Side-chain swaps in a minibinder against a Rhodococcus MmcQ/YjbR protein

The target was an MmcQ/YjbR family DNA-binding protein from Rhodococcus.

Target sequence: MSSPIDDLLHHCRSLGLTADVGTMFRSPALRCEGKVFAFVGHNDTLIVKLPHDRIAELDADGLGHQVTMGERTMREWAEVPAGPAPELWNDLTVEAYRFVSSLVS

Starting binder: GYYVFEYISEAPYSSTDESEVIITEEQAEKIKNGETVTLQDGDKELTVKVFSATYDPEKDVTKAFGEITIDDDPEEPYPVMGKVYPATEEELNN

Here is the predicted structure of the unmutated complex.
Amino acid sequence: MSSPIDDLLHHCRSLGLTADVGTMFRSPALRCEGKVFAFVGHNDTLIVKLPHDRIAELDADGLGHQVTMGERTMREWAEVPAGPAPELWNDLTVEAYRFVSSLVS
Amino acid sequence: GYYVFEYISEAPYSSTDESEVIITEEQAEKIKNGETVTLQDGDKELTVKVFSATYDPEKDVTKAFGEITIDDDPEEPYPVMGKVYPATEEELNN
Repeated sequence: MSSPIDDLLHHCRSLGLTADVGTMFRSPALRCEGKVFAFVGHNDTLIVKLPHDRIAELDADGLGHQVTMGERTMREWAEVPAGPAPELWNDLTVEAYRFVSSLVS
Repeated sequence: GYYVFEYISEAPYSSTDESEVIITEEQAEKIKNGETVTLQDGDKELTVKVFSATYDPEKDVTKAFGEITIDDDPEEPYPVMGKVYPATEEELNN
């Protein structure tokens, strides 16, 4: 039985991406060169680091939104509920890898 | 006892080396109370300005949202969301 993070890791690696597993908030998380780019929150939501404009597109499509507490938001972290299309999390995780990889290089 | 402040932020990765900082009880109480606190993250000093904090007594975790600045450069604040929880012996020893 695999966890959602293990499934996302395998997806990344199937595309030749060099990701590994670490922790965030005491849960498994995906890292690119030691920096977390994706993890699953307690409410079965994917948390991913993405460009602000991309998160705005997700929000407009009803697929996710910026990480929020009260009236405060993160511009480059998104919350994405599990949806009916399993490919959404796979695709967003790859996008997050590429975004974070560009920031650490 | 000691606590952990674990966070995600929008600071450039070259500006911070870690997402997890061991903090004192006094620093944890400041975060829990919405007070500004100074933390050491590797060889860099973070100033955390807390805008809101919410305590979950079932998990003994405080979730905080705020801004961080690195090395006291107030012109470069970055959003931060983090959690404060008691450190385990393993966390203190690593």

All structures and outcomes here were computed, and none was measured in an assay.

The variant Y13W/A64Q/F65M/M81R was predicted to be severely damaging. In the starting binder, Tyr13 had rested against the target's Lys35, Lys49, Val100, Leu103 and Val104, Phe65 against its loop from Thr68 to Met74, and Met81 against Phe25. The variant could not be placed reliably, and no one swap could be blamed.

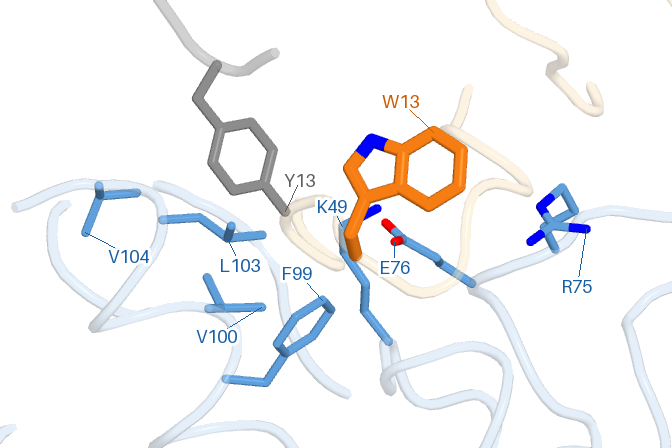
Y13W near target Lys49, Val100 and Leu103, with the variant overlaid on the earlier pose (old side chain gray, new orange, target blue). Dashes in these pictures mark polar contacts in a single prediction; a bond that most other predictions lack is treated as absent in the text.

D17Y/F51W/Y85N/A87S was predicted to be tolerated, without displacing the starting design as incumbent. Trp51 lay against the target's Arg72 as Phe51 had, and Asn85 replaced Tyr85 against Arg26, suggesting some latitude at both positions. The other swaps removed only glancing contacts.

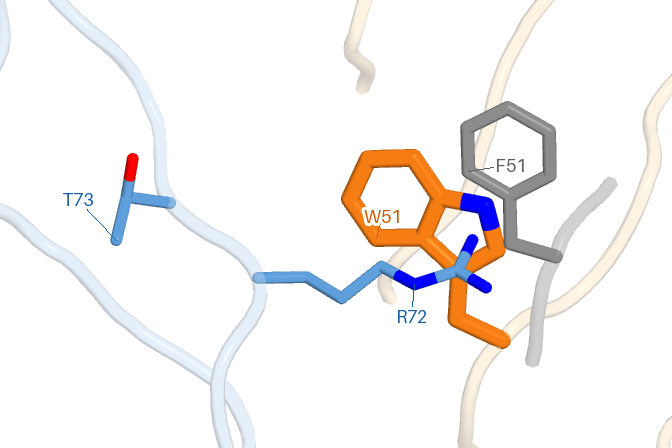
F51W beside target Arg72 and Thr73.

With E10A/D17E, predicted affinity fell sharply, and no dependable pose emerged. The binder's Glu10 had hydrogen-bonded to the target backbone at Arg75 and Glu76, which an alanine side chain cannot do. Asp17 had only grazed Lys35, so the loss of Glu10 was the likelier cause.

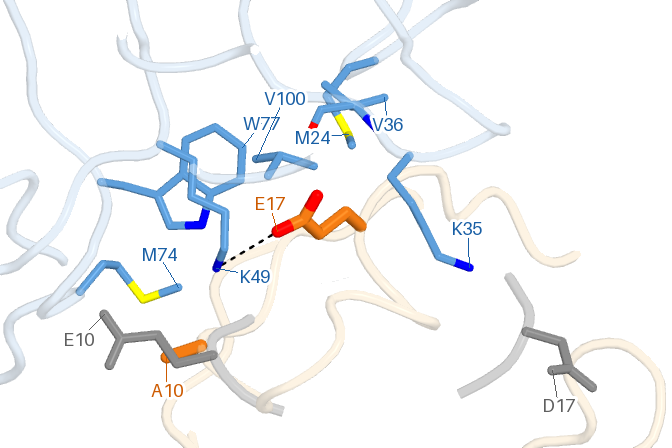
E10A and D17E, with target Lys35, Lys49, Met74 and Trp77.

E6V/P86W came out far behind in the prediction, its placement uncertain. The binder's Glu6 had lain against the target's Met24 and Phe25 and hydrogen-bonded to the Phe25 backbone, while the backbone of Pro86 had bonded to Arg26. Valine lacks a polar tip and tryptophan is much bulkier than proline, so either swap might have been responsible.

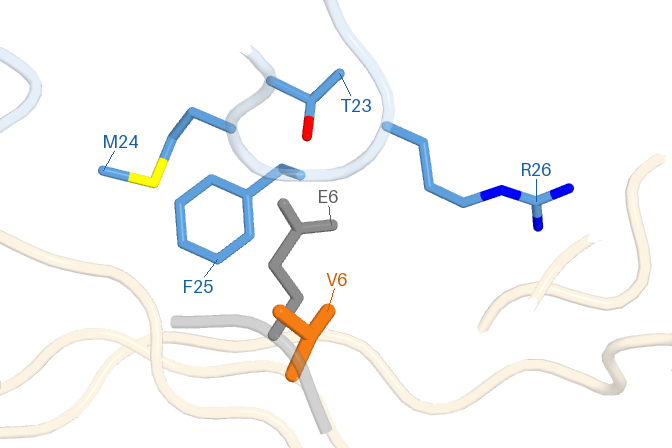
E6V beside target Met24, Phe25 and Arg26.

F65K alone was predicted to impair binding and yielded no trustworthy pose. The ring of Phe65, on a binder strand, had met the target's Thr68, Met69, Arg72, Thr73 and Met74. Lysine probably offered the methionines a poorer surface while bringing positive charge near Arg72.

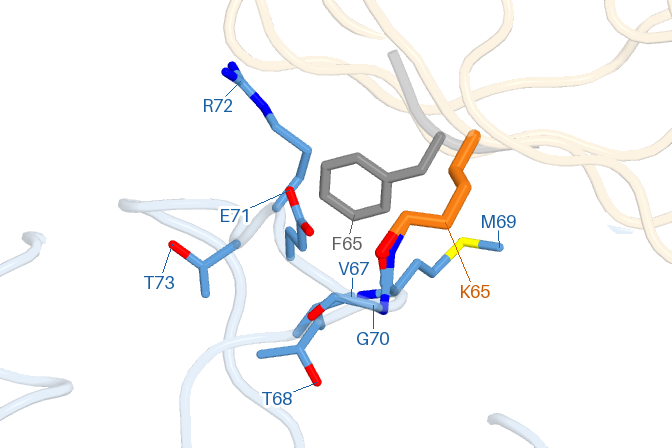
F65K by the target loop from Val67 to Thr73.

K83E was predicted to improve binding and became the incumbent. Glu83 stayed against the target's Phe25, as lysine had. Elsewhere, the binder's Met81 reached Val67, while Lys63 loosened from Met69 and Glu91 lost its salt bridge to Arg26. These contacts did not readily explain the gain, although an acid may have suited the neighborhood of Arg26 and His42 better than a base.

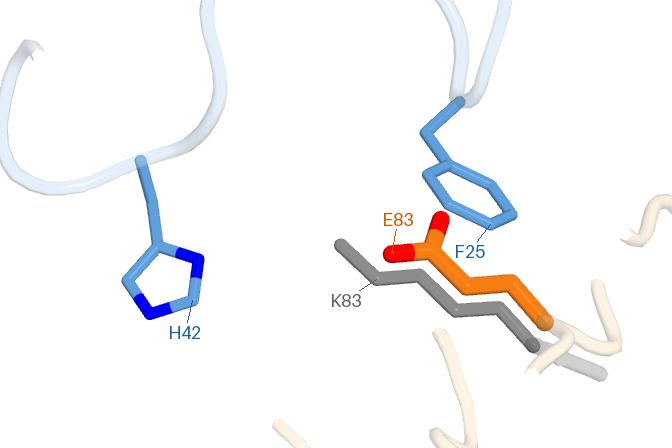
K83E with target Phe25 and His42.

The predicted effect of Y13Q/K63T/A64G/Y85R on this new incumbent was negative. Of the target residues that Tyr13 had covered, Gln13 retained only Leu103, and Arg85 merely brushed Arg26, where Tyr85 had packed. Lost aromatic surface and like-charge repulsion were both plausible causes, outweighing a new salt bridge from the binder's Glu83 to Arg26.

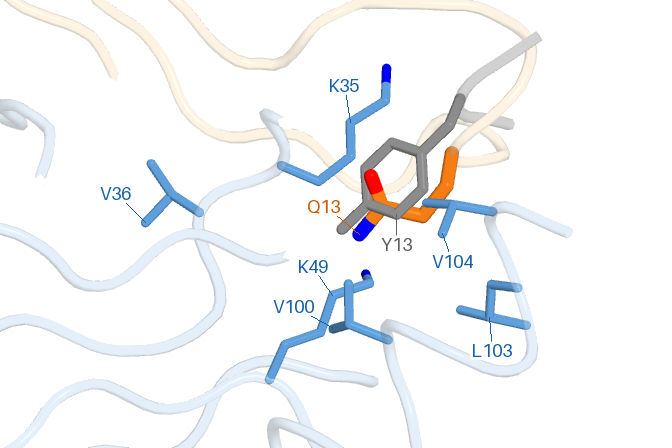
Y13Q facing target Lys35, Lys49, Val100, Leu103 and Val104.

T16D/E76K left predicted affinity essentially unchanged and was not kept. The backbone hydrogen bond from the binder's Thr16 to the target's Lys35 disappeared, but Ser14 formed one instead, perhaps compensating. The binder's position 76 had no lasting target contact with either charge.

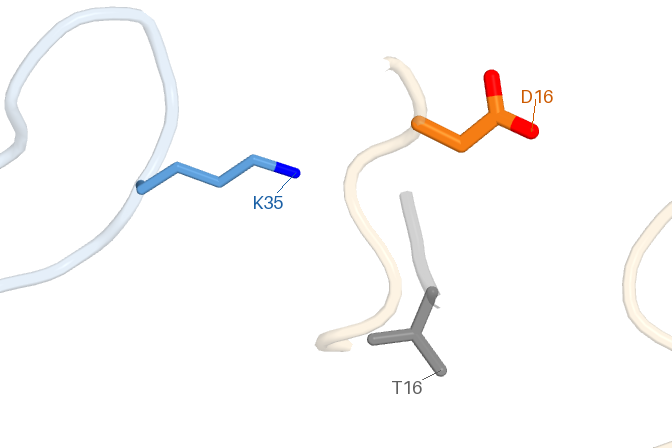
T16D near target Lys35, with the old binder overlaid on the new pose.

F65I/G82R was predicted to be highly damaging, and the complex could not be modelled with confidence. Branched isoleucine, though hydrophobic, may have been a poor substitute for a flat ring against the target's Met69 and Met74. Arginine also added bulk and charge where Gly82 had just skimmed Phe25.

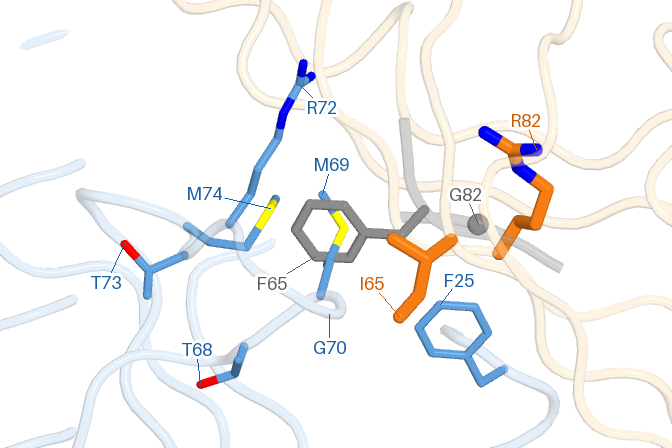
F65I and G82R, with target Phe25, Met69, Arg72 and Met74.

Predicted affinity fell steeply with P79F. The binder's Pro79 had nestled against the target's Met74, whereas the larger phenylalanine only grazed Thr73 and Met74. Tyr13 gained a hydrogen bond to the backbone of target Val36, but Glu10 lost its bond to target Glu76. The ring may have disturbed the fit, or the binder strand may have needed proline's rigidity.

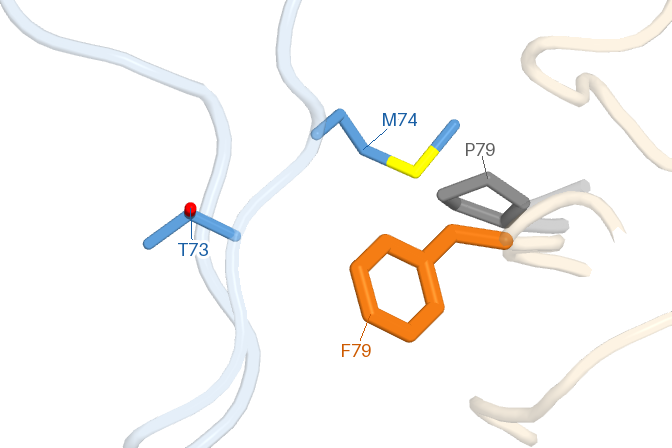
P79F beside target Thr73 and Met74.

E6D/E10Y/Y13S/E18Q was predicted to impair binding severely and gave no credible pose. It shortened the binder's Glu6, replaced the hydrogen-bonding carboxylate of Glu10, and removed the Tyr13 ring from the target helix bearing Val100 and Leu103. Any of these could have mattered, whereas Glu18 had made no persistent contact.

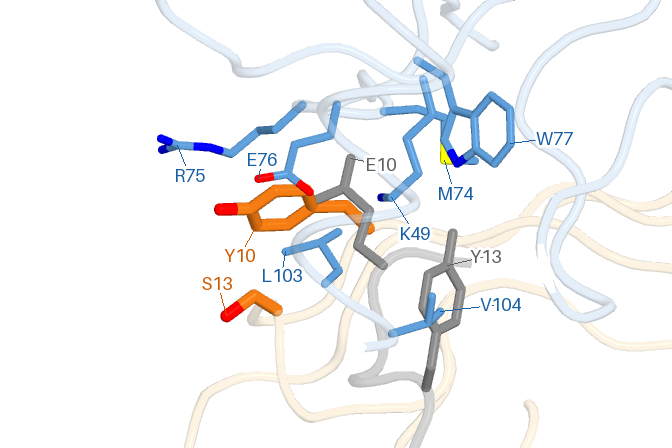
E10Y and Y13S, with target Arg75, Glu76, Leu103 and Val104.

E10K/F65Q also came out far behind in the prediction, with its position unresolved. Lysine cannot accept hydrogen bonds from the target backbone as Glu10 presumably had, and glutamine put a polar amide where the Phe65 ring had met Met69 and Met74.

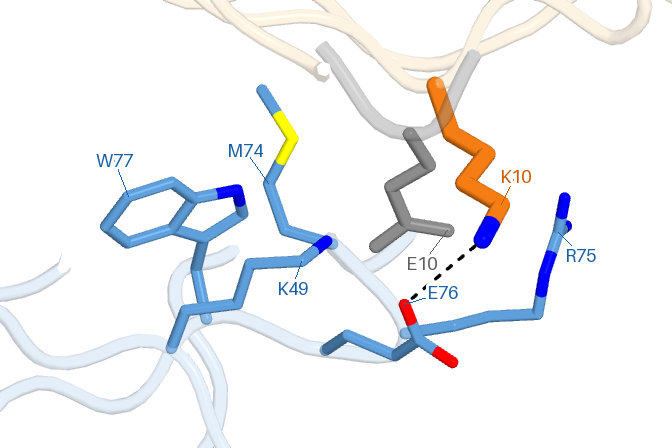
E10K near target Lys49, Arg75 and Glu76.

For E10W, the predicted effect was strongly negative, again without a reliable pose. This swap tested the binder's position 10 alone. Tryptophan's large surface apparently could not replace a carboxylate bonded to the backbone of target Arg75 and Glu76, a reading consistent with the earlier variants there.

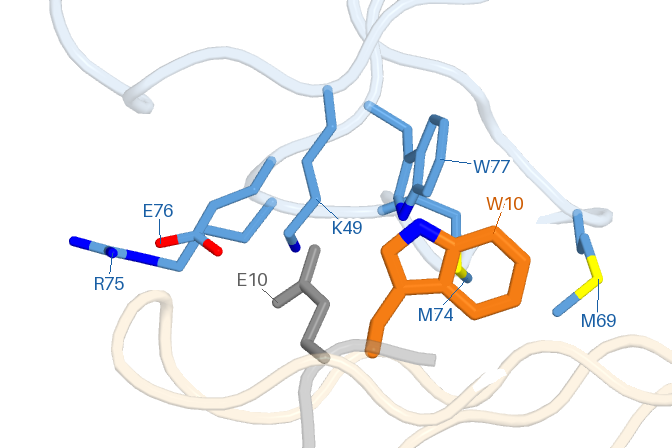
E10W among target Met74, Arg75, Glu76 and Trp77.

T16D/G82S was predicted to be highly advantageous and joined K83E in the incumbent. Asp16 lost the backbone hydrogen bond to the target's Lys35, and Ser82, like glycine, only skimmed Phe25. The gains lay elsewhere: the binder's Ile8 met Phe39, Glu10 met Trp77, and Met81 traded Val67 for Met74. Since T16D had changed little when paired with E76K, Ser82 may have helped by steadying its strand, but it was never tested alone.

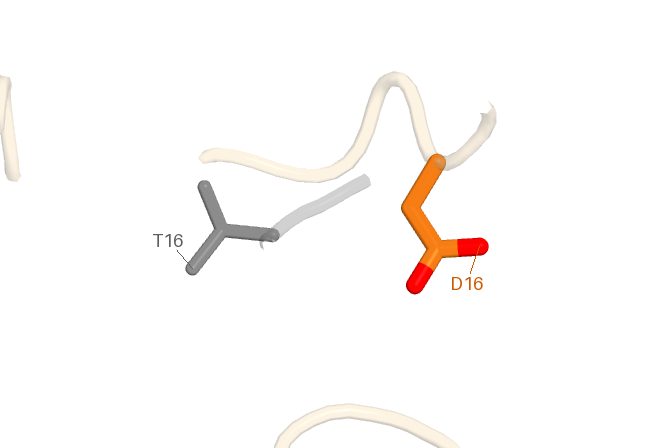
T16D, with the old binder overlaid on the new pose and no target residue close enough to draw.

I8F/E10L/Y13Q/F65Q fell far behind that incumbent in the prediction. The binder shifted, and Phe8 touched the target's Val36 instead of Phe25. Leu10 packed against Met69, Met74 and Trp77 but made none of glutamate's hydrogen bonds. Gln13 left the target helix, and Gln65 held only Met69. The new hydrophobic contacts apparently could not offset these losses.

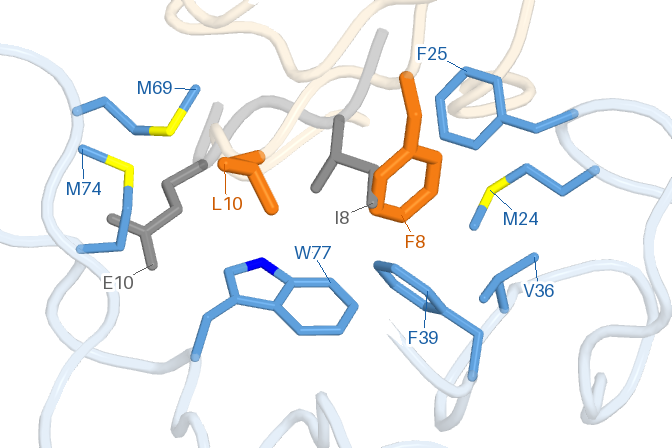
I8F and E10L, with target Met24, Phe39, Met74 and Trp77.

With G34K/E58K/E76K/E91D, predicted affinity rose, and the swaps were kept. None of these binder positions touched the target steadily before or after, although Ser52 now packed against the target's Met69 and Pro79 against Met74. The binder became more positive overall, but the contacts did not show why the variant gained.

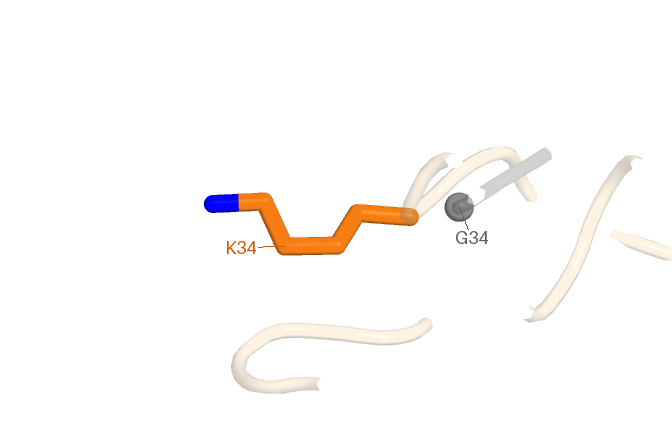
G34K, with no target residue close enough to draw.

This last incumbent was the best design overall, far ahead of the start in the prediction and with a confidently modelled interface. It carried T16D/G34K/E58K/E76K/G82S/K83E/E91D.

Final binder: GYYVFEYISEAPYSSDDESEVIITEEQAEKIKNKETVTLQDGDKELTVKVFSATYDPKKDVTKAFGEITIDDDPEKPYPVMSEVYPATEEDLNN

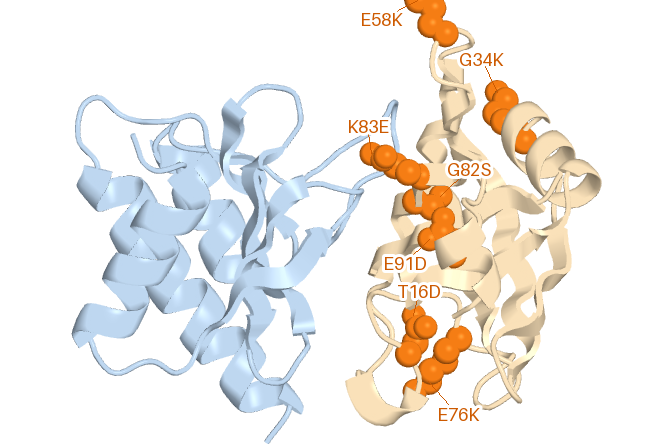
The final complex, with the target pale blue, the binder pale orange and the changed side chains as orange spheres.

The predictions favored keeping the binder's central contacts and adjusting the residues around them. Position 10 called for glutamate, bonded to the target backbone at Arg75 and Glu76, and position 65 for phenylalanine against the Met69 and Met74 loop. Compact proline was preferred to phenylalanine at 79. Tyr13 on the target helix and Glu6 at the Phe25 backbone also appeared important, though they were changed only alongside other residues. The binder's Ile8 and Met81 supplied hydrophobic packing against Phe25 and Trp77.

Around this core, the predictions favored glutamate over lysine at binder position 83, where it finally hydrogen-bonded to the target's His42, and the small Ser82 together with Asp16. Positions 51 and 85 accepted tryptophan and asparagine. The changes to avoid were replacing the carboxylate at 10, putting lysine or other nonaromatic side chains at 65, adding a bulky ring at 79 and, less certainly, shrinking Tyr13 or placing arginine at 82 or 85.